The starting design is a 64-residue minibinder, a small protein whose two helices both lie against the target. That target is an OmpR/PhoB-type domain-containing protein from Streptomyces; domains of this family typically bind DNA.

Target sequence: MPLVDLSEAAPRAVRTAGADEVVTYPVSAVLSLHRERTVTLLRTLRSQHVLPALSHRWGSEKAYGALLHAPGAPLTVLDVPGPRWVVGLEQRVRALSNISAVMVLAPEGTDSVALLRAGAVNVVPRDTPPKELAGRIVAERRWLDARPARRRTARAAPGHRSPRLRQASQLTLMDIICSAARPWCCHELCLLLGTAAEPMNRRALRARVARLDERLAADGLSVDCATQWGRTAFLGLTASREENRPQRGRSRKGCS

Starting binder sequence: SKDKDLIQAAKNFFNFLKDLIEEFSRELSSSSGITPETVREFLEILERQIDRDIDVAEYIKEND

The two are predicted to dock like this:
């Protein structure tokens, strides 16, 4: 991935008001549903001085971790290179918008209003001239930076990292669940954590949650789940309901 | 030129506005009808897009 470390090659400073100079990028990440047009996009953004800090494929947990730990409100450009990637796009936007502001770079035939209703902050046609694209990115960055400084603290993990959470994938899953603007439905998590071609299998997601739940139990915590009419929602972390009982089976509602 | 870029941005805004009006019309015609919450949603989308297009116009003027 020759473009993954763009932030180290030629950092562009977008200064925030304040006592200390902080290097910020207008775009926190470019996420590509397919990389066929990614190099051209990155060259355009570079030419307009709006380079992303990171560029990854959809499903990259490294990208999600970076978004969740960004110093300000993150902005993701969702790179949709062609019409065949529009199928299911609304649901992907809904999922991604739970952890980042989303600007969709959309091909012809995309229902822009549906994407805005799903939670995108902007939808920009792929054929938009470079200067206009840069202007839209700068505008979104400006509006995000004007928001109150504390908008993410309520959704963050309890500020505690368990010594038993050693795997990056488990830390990322915990952060995703805890940082959401709204509760995750199971399908949204499957979409987010799968590939652009295929959502994660529901059984695989449940297994990941169960392993996270086991690791959290030592600290008296569990994943807060609710199931209603066959739909499971993930609400964050909660005190373990069976904190003083052996955790042999998965008897918790919606967590196993 | 700057004038060409501004005209193109205006065209993009009016294409968006046409799409928004068409979607709102579909909601009006739906069997469930339109609710105050749906009206608020469409007005918020419109307001946000207007605010962004003003910023884009300023950006284009400032960044030949």

Helix 1 of the binder runs past the target's Lys131, Glu132, Leu116 and Val113, with its Glu23 and Glu27 paired to the target's Arg117. Helix 2 covers Arg117 and Leu116 at one end and, further along, Ala139, Glu140, Arg142 and Trp143. Its Tyr59 rests on Lys131, Ala134, Gly135 and Val138, and the binder's tail reaches Lys131. Everything here, poses and binding verdicts alike, is computed by structure prediction; none of it is measured.

### Asp51, Asp55 and Tyr59

Q: The first mutant is D51Y/D55K/Y59V, all on helix 2. Asp51 packs on the target's Trp143; Asp55 forms a salt bridge with Arg142 and a hydrogen bond to Trp143; Tyr59 covers Lys131, Ala134, Gly135 and Val138. Can the helix take all three?

A: It is predicted to bind far more weakly, so the starting design remains the incumbent. The model settles on no reliable placement, leaving no new contacts to read. Lysine at 55 puts positive charge where Arg142 wants negative, which may contribute, but the three replacements cannot be separated.

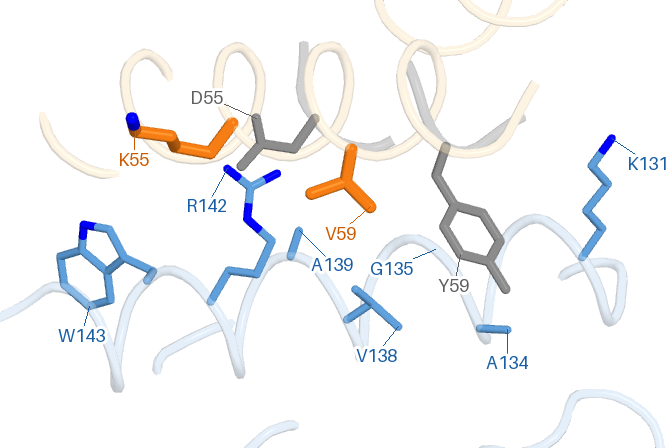
Close-up of D55K and Y59V, with old side chains in gray, new ones in orange and target residues, including Arg142, Trp143 and Val138, in blue. Here and below, any dashes link polar atoms that lie close in one sampled model; some don't hold up in repeat predictions, and the text doesn't count them.

### Leu20, Glu23 and Asn63

Q: Now L20A/E23W/N63L. Leu20 packs on the target's Val113, Glu23 touches Val113 and pairs with Arg117, and Asn63 makes a hydrogen bond to Lys131 through its backbone. What does this mixture do?

A: By the model, it is about as likely to bind as the incumbent, which stays. Ala20 hardly reaches Val113, while Trp23 packs on Val113 and Arg117, and Leu63 on Lys131. The new nonpolar contacts perhaps offset the lost ones.

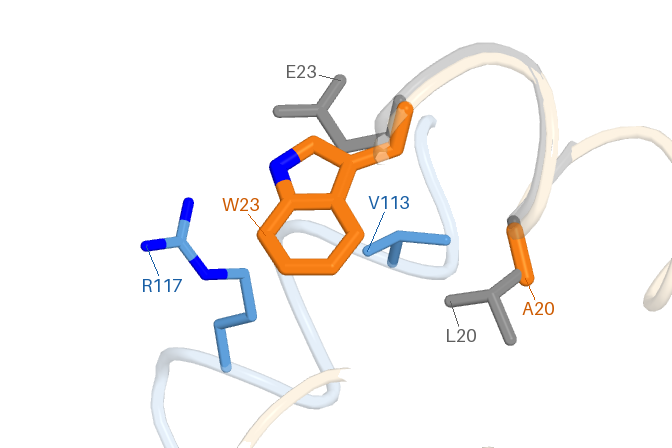
Close-up of L20A and E23W beside the target's Val113 and Arg117.

### Leu20 alone

Q: L20S changes only the helix 1 residue that packs on Val113. Is serine enough there?

A: This mutant is much less likely to bind, by the model, and is set aside. No dependable pose emerges. Serine is small and polar, probably a poor partner for nonpolar Val113.

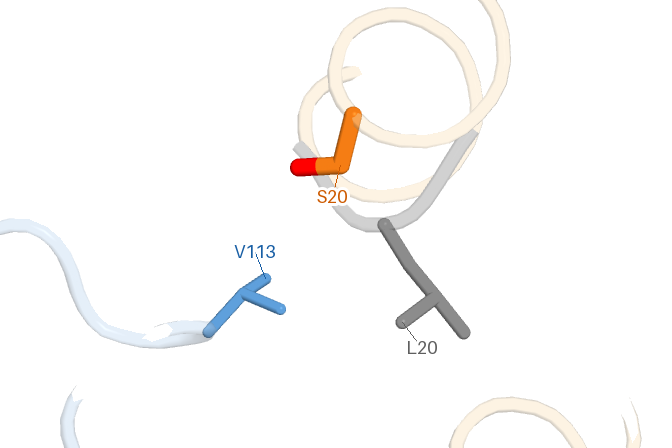
Close-up of L20S laid onto the earlier design's pose, near the target's Val113.

### Ile45, Asn63 and Asp64

Q: I45F/N63E/D64W joins a helix 2 replacement to two in the tail. Ile45 packs on the target's Leu116 and Arg117; Asn63 and Asp64 each hydrogen-bond to Lys131 through their backbones. Do larger or charged side chains suit these places?

A: Together they are expected to hurt badly, and the incumbent holds. The predicted pose is unreliable, so the contacts explain little, and no single replacement can be blamed.

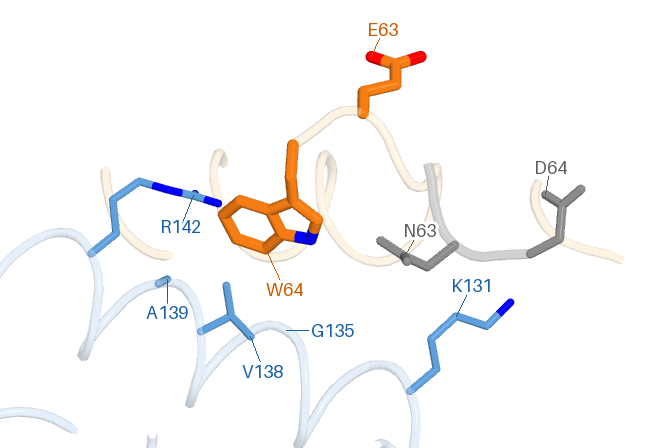
Close-up of N63E and D64W laid onto the earlier design's pose, near the target's Lys131, Gly135, Val138, Ala139 and Arg142.

### Asn63 alone

Q: N63A trims the tail residue whose backbone hydrogen-bonds to Lys131. Does the asparagine side chain matter?

A: Apparently not much: the mutant is predicted to bind about as tightly as the incumbent, which is kept. Ala63 packs on Lys131 instead of making the hydrogen bond. Since the old bond came from the backbone, the side chain itself may have had little to lose.

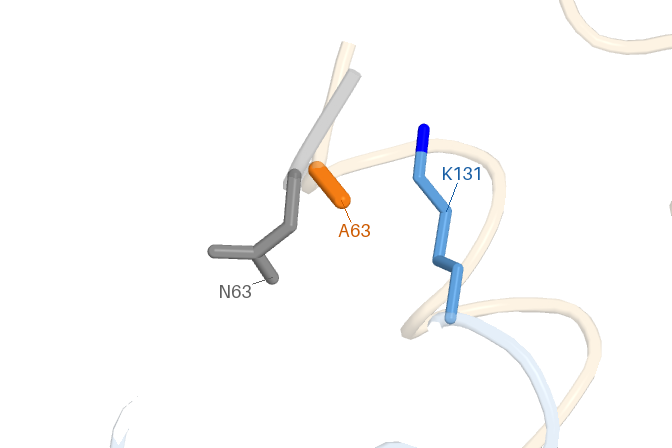
Close-up of N63A beside the target's Lys131.

### Tyr59 alone

Q: Y59M replaces an aromatic ring with a flexible nonpolar chain, against Lys131, Ala134, Gly135 and Val138. Is being nonpolar sufficient?

A: Methionine is expected to make a far weaker binder, and tyrosine stays. The complex has no trustworthy pose. Losing the aromatic ring is the likely cause.

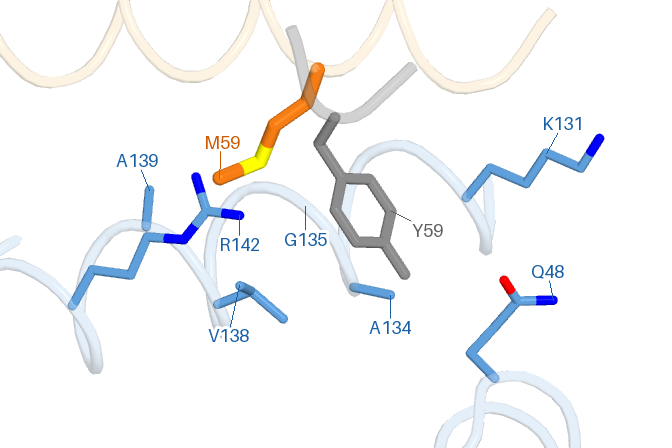
Close-up of Y59M near the target's Lys131, Ala134, Gly135, Val138 and Arg142.

### Leu20, Glu23 and Ile45

Q: L20Y/E23H/I45H alters the patch around Val113, Leu116 and Arg117. Leu20 packs on the first, Ile45 on the other two, and Glu23 touches Val113 while pairing with Arg117. Will rings do the same work?

A: The mutant is predicted to bind more weakly, so nothing is carried forward. All three new residues still pack on the target, but His23 no longer has a salt bridge with Arg117. That lost charge pairing may matter, though the trio hides each residue's share.

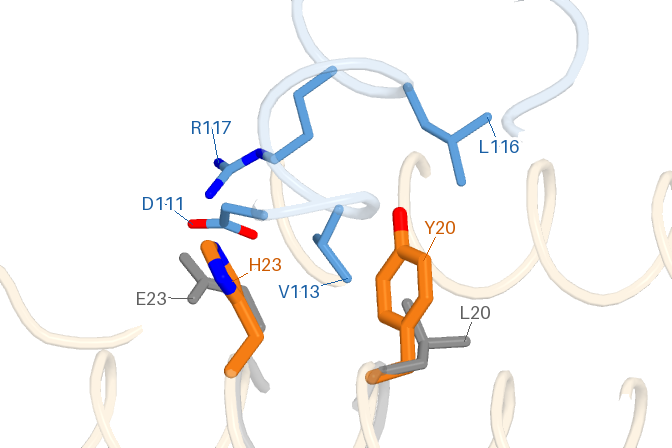
Close-up of L20Y and E23H near the target's Val113, Leu116 and Arg117.

### Leu20, Val56 and Tyr59

Q: L20I/V56A/Y59L keeps all three positions nonpolar. Leu20 packs on Val113, Val56 on Arg136, and Tyr59 on its usual group around Val138. Is this gentle enough?

A: Far from helping, it is expected to be a much weaker binder, and the incumbent remains. Ile20 and Ala56 keep their partners, whereas Leu59 shifts to Val138, Ala139 and Arg142. The missing aromatic ring at 59 is a plausible factor, not an isolated one.

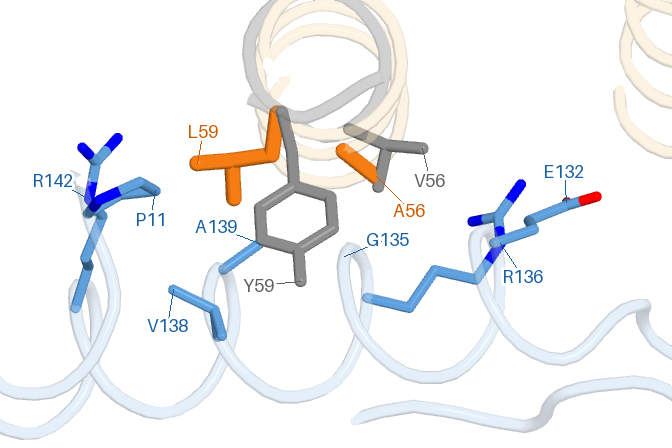
Close-up of V56A and Y59L near the target's Arg136, Val138, Ala139 and Arg142.

### Tyr59 to isoleucine

Q: Y59I tries a branched nonpolar side chain, by itself, in place of the tyrosine over Lys131, Ala134, Gly135 and Val138. Does shape rescue the position?

A: The model makes it less likely to bind, and the incumbent is unchanged. Ile59 packs on Gly135, Val138, Ala139 and Arg142 but leaves Lys131 and Ala134. Again, the likeliest loss is the aromatic ring.

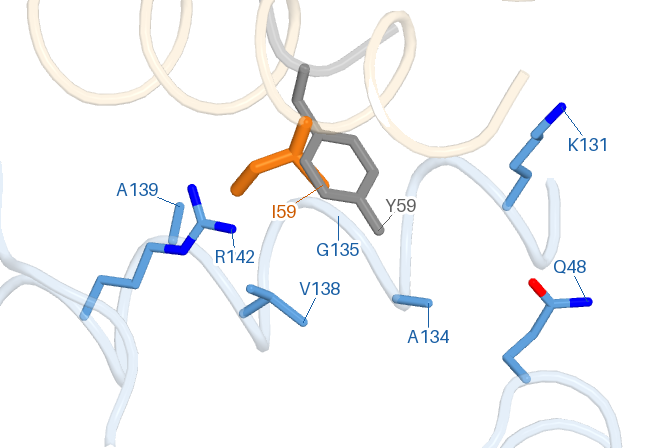
Close-up of Y59I near the target's Lys131, Ala134, Gly135, Val138, Ala139 and Arg142.

### Asp55 alone

Q: D55R reverses the charge of the residue that pairs with Arg142, hydrogen-bonds to Trp143 and packs on Ala139. What follows?

A: The replacement is expected to hurt a great deal, so aspartate stays. Arg55 keeps only the Ala139 contact. Two positive side chains near each other should repel, where the original pair attracted.

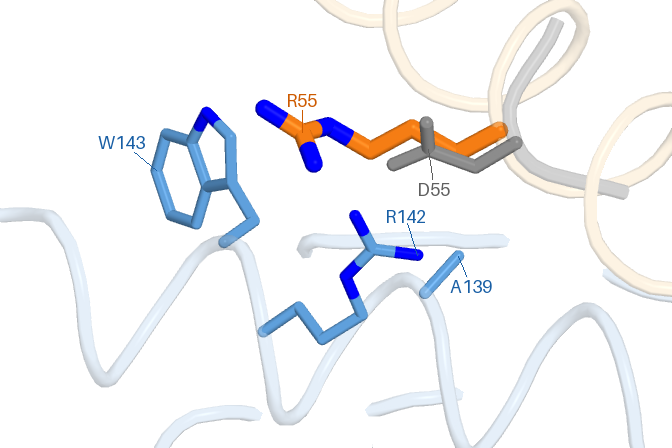
Close-up of D55R near the target's Ala139, Arg142 and Trp143.

### Asp64 alone

Q: D64E preserves the negative charge at the binder's end, where the backbone of Asp64 hydrogen-bonds to Lys131. Is glutamate equivalent?

A: Not quite; this is predicted to bind more weakly, and the incumbent stands. Glu64 has only slight contact with Lys131, and the hydrogen bond is gone. Why a similar side chain should cost this is not clear from the contacts.

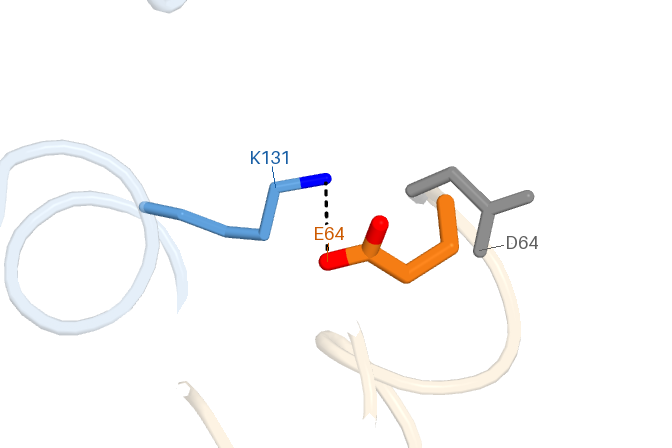
Close-up of D64E beside the target's Lys131.

### Gln8 alone

Q: Q8Y puts a bulky aromatic on helix 1, where Gln8 packs on the target's Pro129. Is there room?

A: The mutant is expected to be a far weaker binder and is dropped. With no firm pose, the cause is uncertain, though tyrosine's extra size is a reasonable suspect.

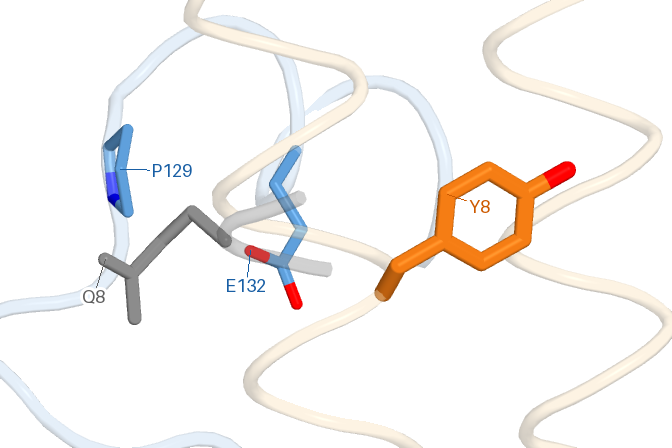
Close-up of Q8Y laid onto the earlier design's pose, near the target's Pro129 and Glu132.

### Leu20, Phe42 and Asn63

Q: L20V/F42D/N63Y touches both helices and the tail. Leu20 packs on Val113, Phe42 on Arg117, and Asn63 hydrogen-bonds to Lys131 through its backbone. Could Asp42 gain from facing an arginine?

A: Any such gain fails to show: the mutant is much less likely to bind, by the model, and the incumbent stays. There is no reliable pose, and the three effects cannot be untangled.

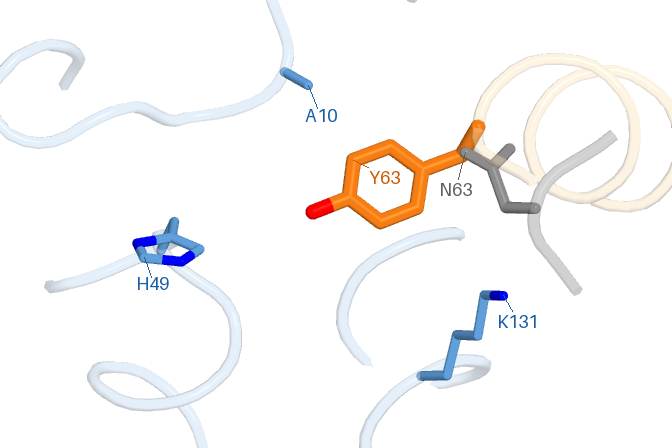
Close-up of N63Y near the target's Lys131, His49 and Ala10.

### Ala9 alone

Q: A9L enlarges a helix 1 residue that only grazes the target's Glu132 and Arg136. Can a bigger nonpolar side chain help at the margin?

A: It is predicted to bind more tightly, and A9L becomes the incumbent. Yet Leu9 still only grazes the same two residues, and some contacts elsewhere disappear, including Asn12's hydrogen bond to Glu132. The contacts do not explain the gain.

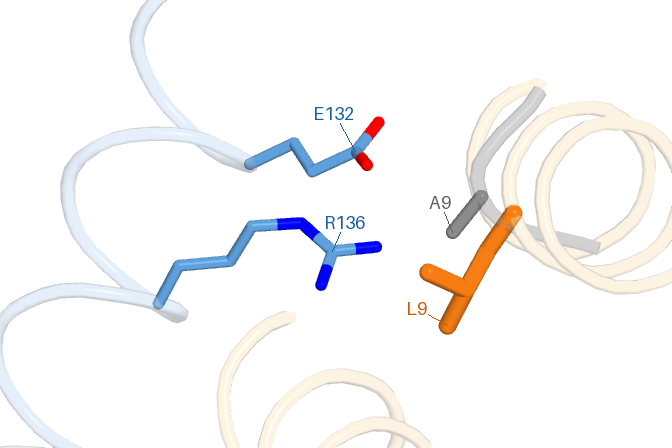
Close-up of A9L near the target's Glu132 and Arg136.

### Asn12 alone

Q: On the A9L background, N12Y replaces an asparagine that now makes only light contact with Glu132. Is this position free to change?

A: Tyrosine is expected to hurt severely, so the A9L design carries on. The pose is not dependable; the side chain's bulk may be to blame.

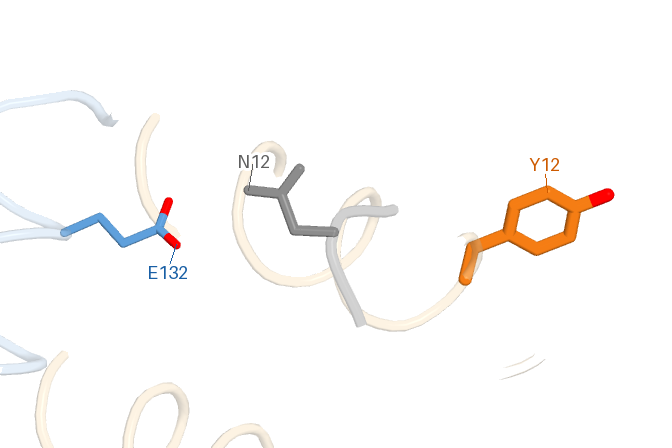
Close-up of N12Y laid onto the earlier design's pose, near the target's Glu132.

### Phe16, Glu41 and Gln49

Q: F16Q/E41Q/Q49N makes three replacements at once. Phe16 packs on Leu116, Glu41 packs on and pairs with Arg117, and Gln49 lightly touches Leu116 and Arg136. Can neutral polar side chains stand in?

A: The model expects a far weaker binder, and the incumbent is retained. No solid pose forms. Glutamine lacks the charge to pair with Arg117 and the nonpolar ring that met Leu116, so either loss could contribute.

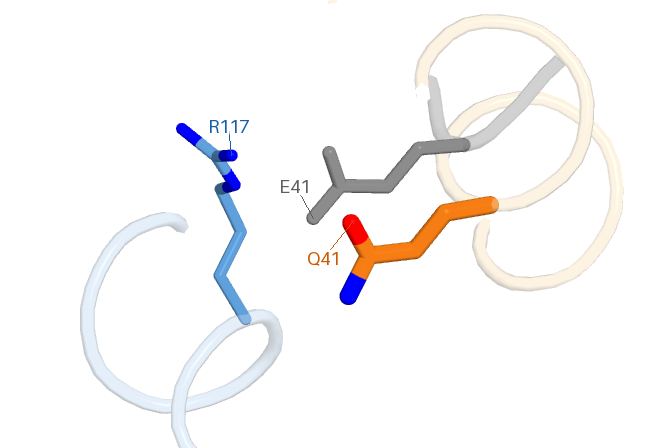
Close-up of E41Q beside the target's Arg117.

### Asn12, Glu27 and Arg52

Q: N12H/E27L/R52I gives up two charged residues. Asn12 grazes Glu132, Glu27 pairs with Arg117, and Arg52 pairs with Glu140 while packing on it and Trp143. Is that a fair trade?

A: It is expected to be a stronger binder, and all three replacements join A9L in the new incumbent. His12 packs on Thr128 and hydrogen-bonds to Glu132, Ile52 packs on Ala139, Glu140 and Trp143, and Leu27 barely meets Arg117. Nonpolar Ile52 probably suits Ala139 and Trp143, but the gain belongs to the group.

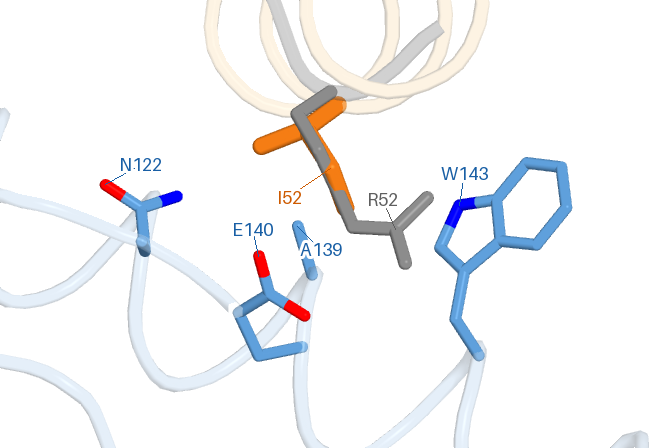
Close-up of R52I near the target's Asn122, Ala139, Glu140 and Trp143.

### Tyr59 to arginine

Q: Y59R brings a long, positive side chain to the spot where Tyr59 covers Lys131, Ala134, Gly135 and Val138. Can length and charge replace the ring?

A: The mutant is predicted to bind more weakly, and the incumbent keeps Tyr59. Arg59 retains only Val138 and lies close to Arg142, whose like charge probably repels it.

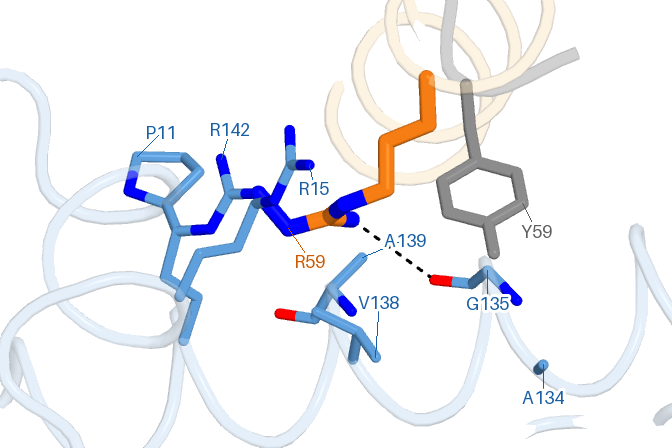
Close-up of Y59R near the target's Ala134, Gly135, Val138, Ala139 and Arg142.

### What this target wants

The best design overall is the incumbent carrying A9L/N12H/E27L/R52I, predicted to bind far more tightly than the start.

Final binder sequence: SKDKDLIQLAKHFFNFLKDLIEEFSRLLSSSSGITPETVREFLEILERQIDIDIDVAEYIKEND

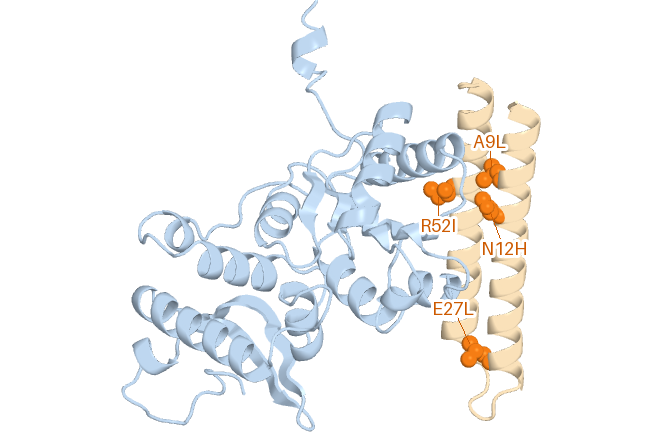
The whole final complex, with the target in pale blue, the binder in pale orange and the side chains that differ from the start as orange spheres.

The predictions favor tyrosine at 59, over Lys131, Ala134, Gly135 and Val138: methionine, isoleucine and arginine each lose on their own, and valine and leucine lose in company. Other aromatics remain untried there. Position 55 wants a negative side chain for Arg142; arginine fails alone, and lysine fails within a group.

Near Val113, position 20 should avoid serine. Leucine is the safe choice, since alanine merely holds level in company, and isoleucine, valine and tyrosine appear only in losing groups. Around Leu116 and Arg117, keeping Phe16, Glu41, Phe42 and Ile45 is prudent, though their replacements were never tested singly.

On helix 1, leucine at 9 helps, while tyrosine hurts at both 8 and 12. Histidine at 12, leucine at 27 and isoleucine at 52 are favored as a set, their separate shares unknown. In the tail, position 63 tolerates alanine, but Asp64 is better left alone. Above all, avoid placing positive charge beside Arg142.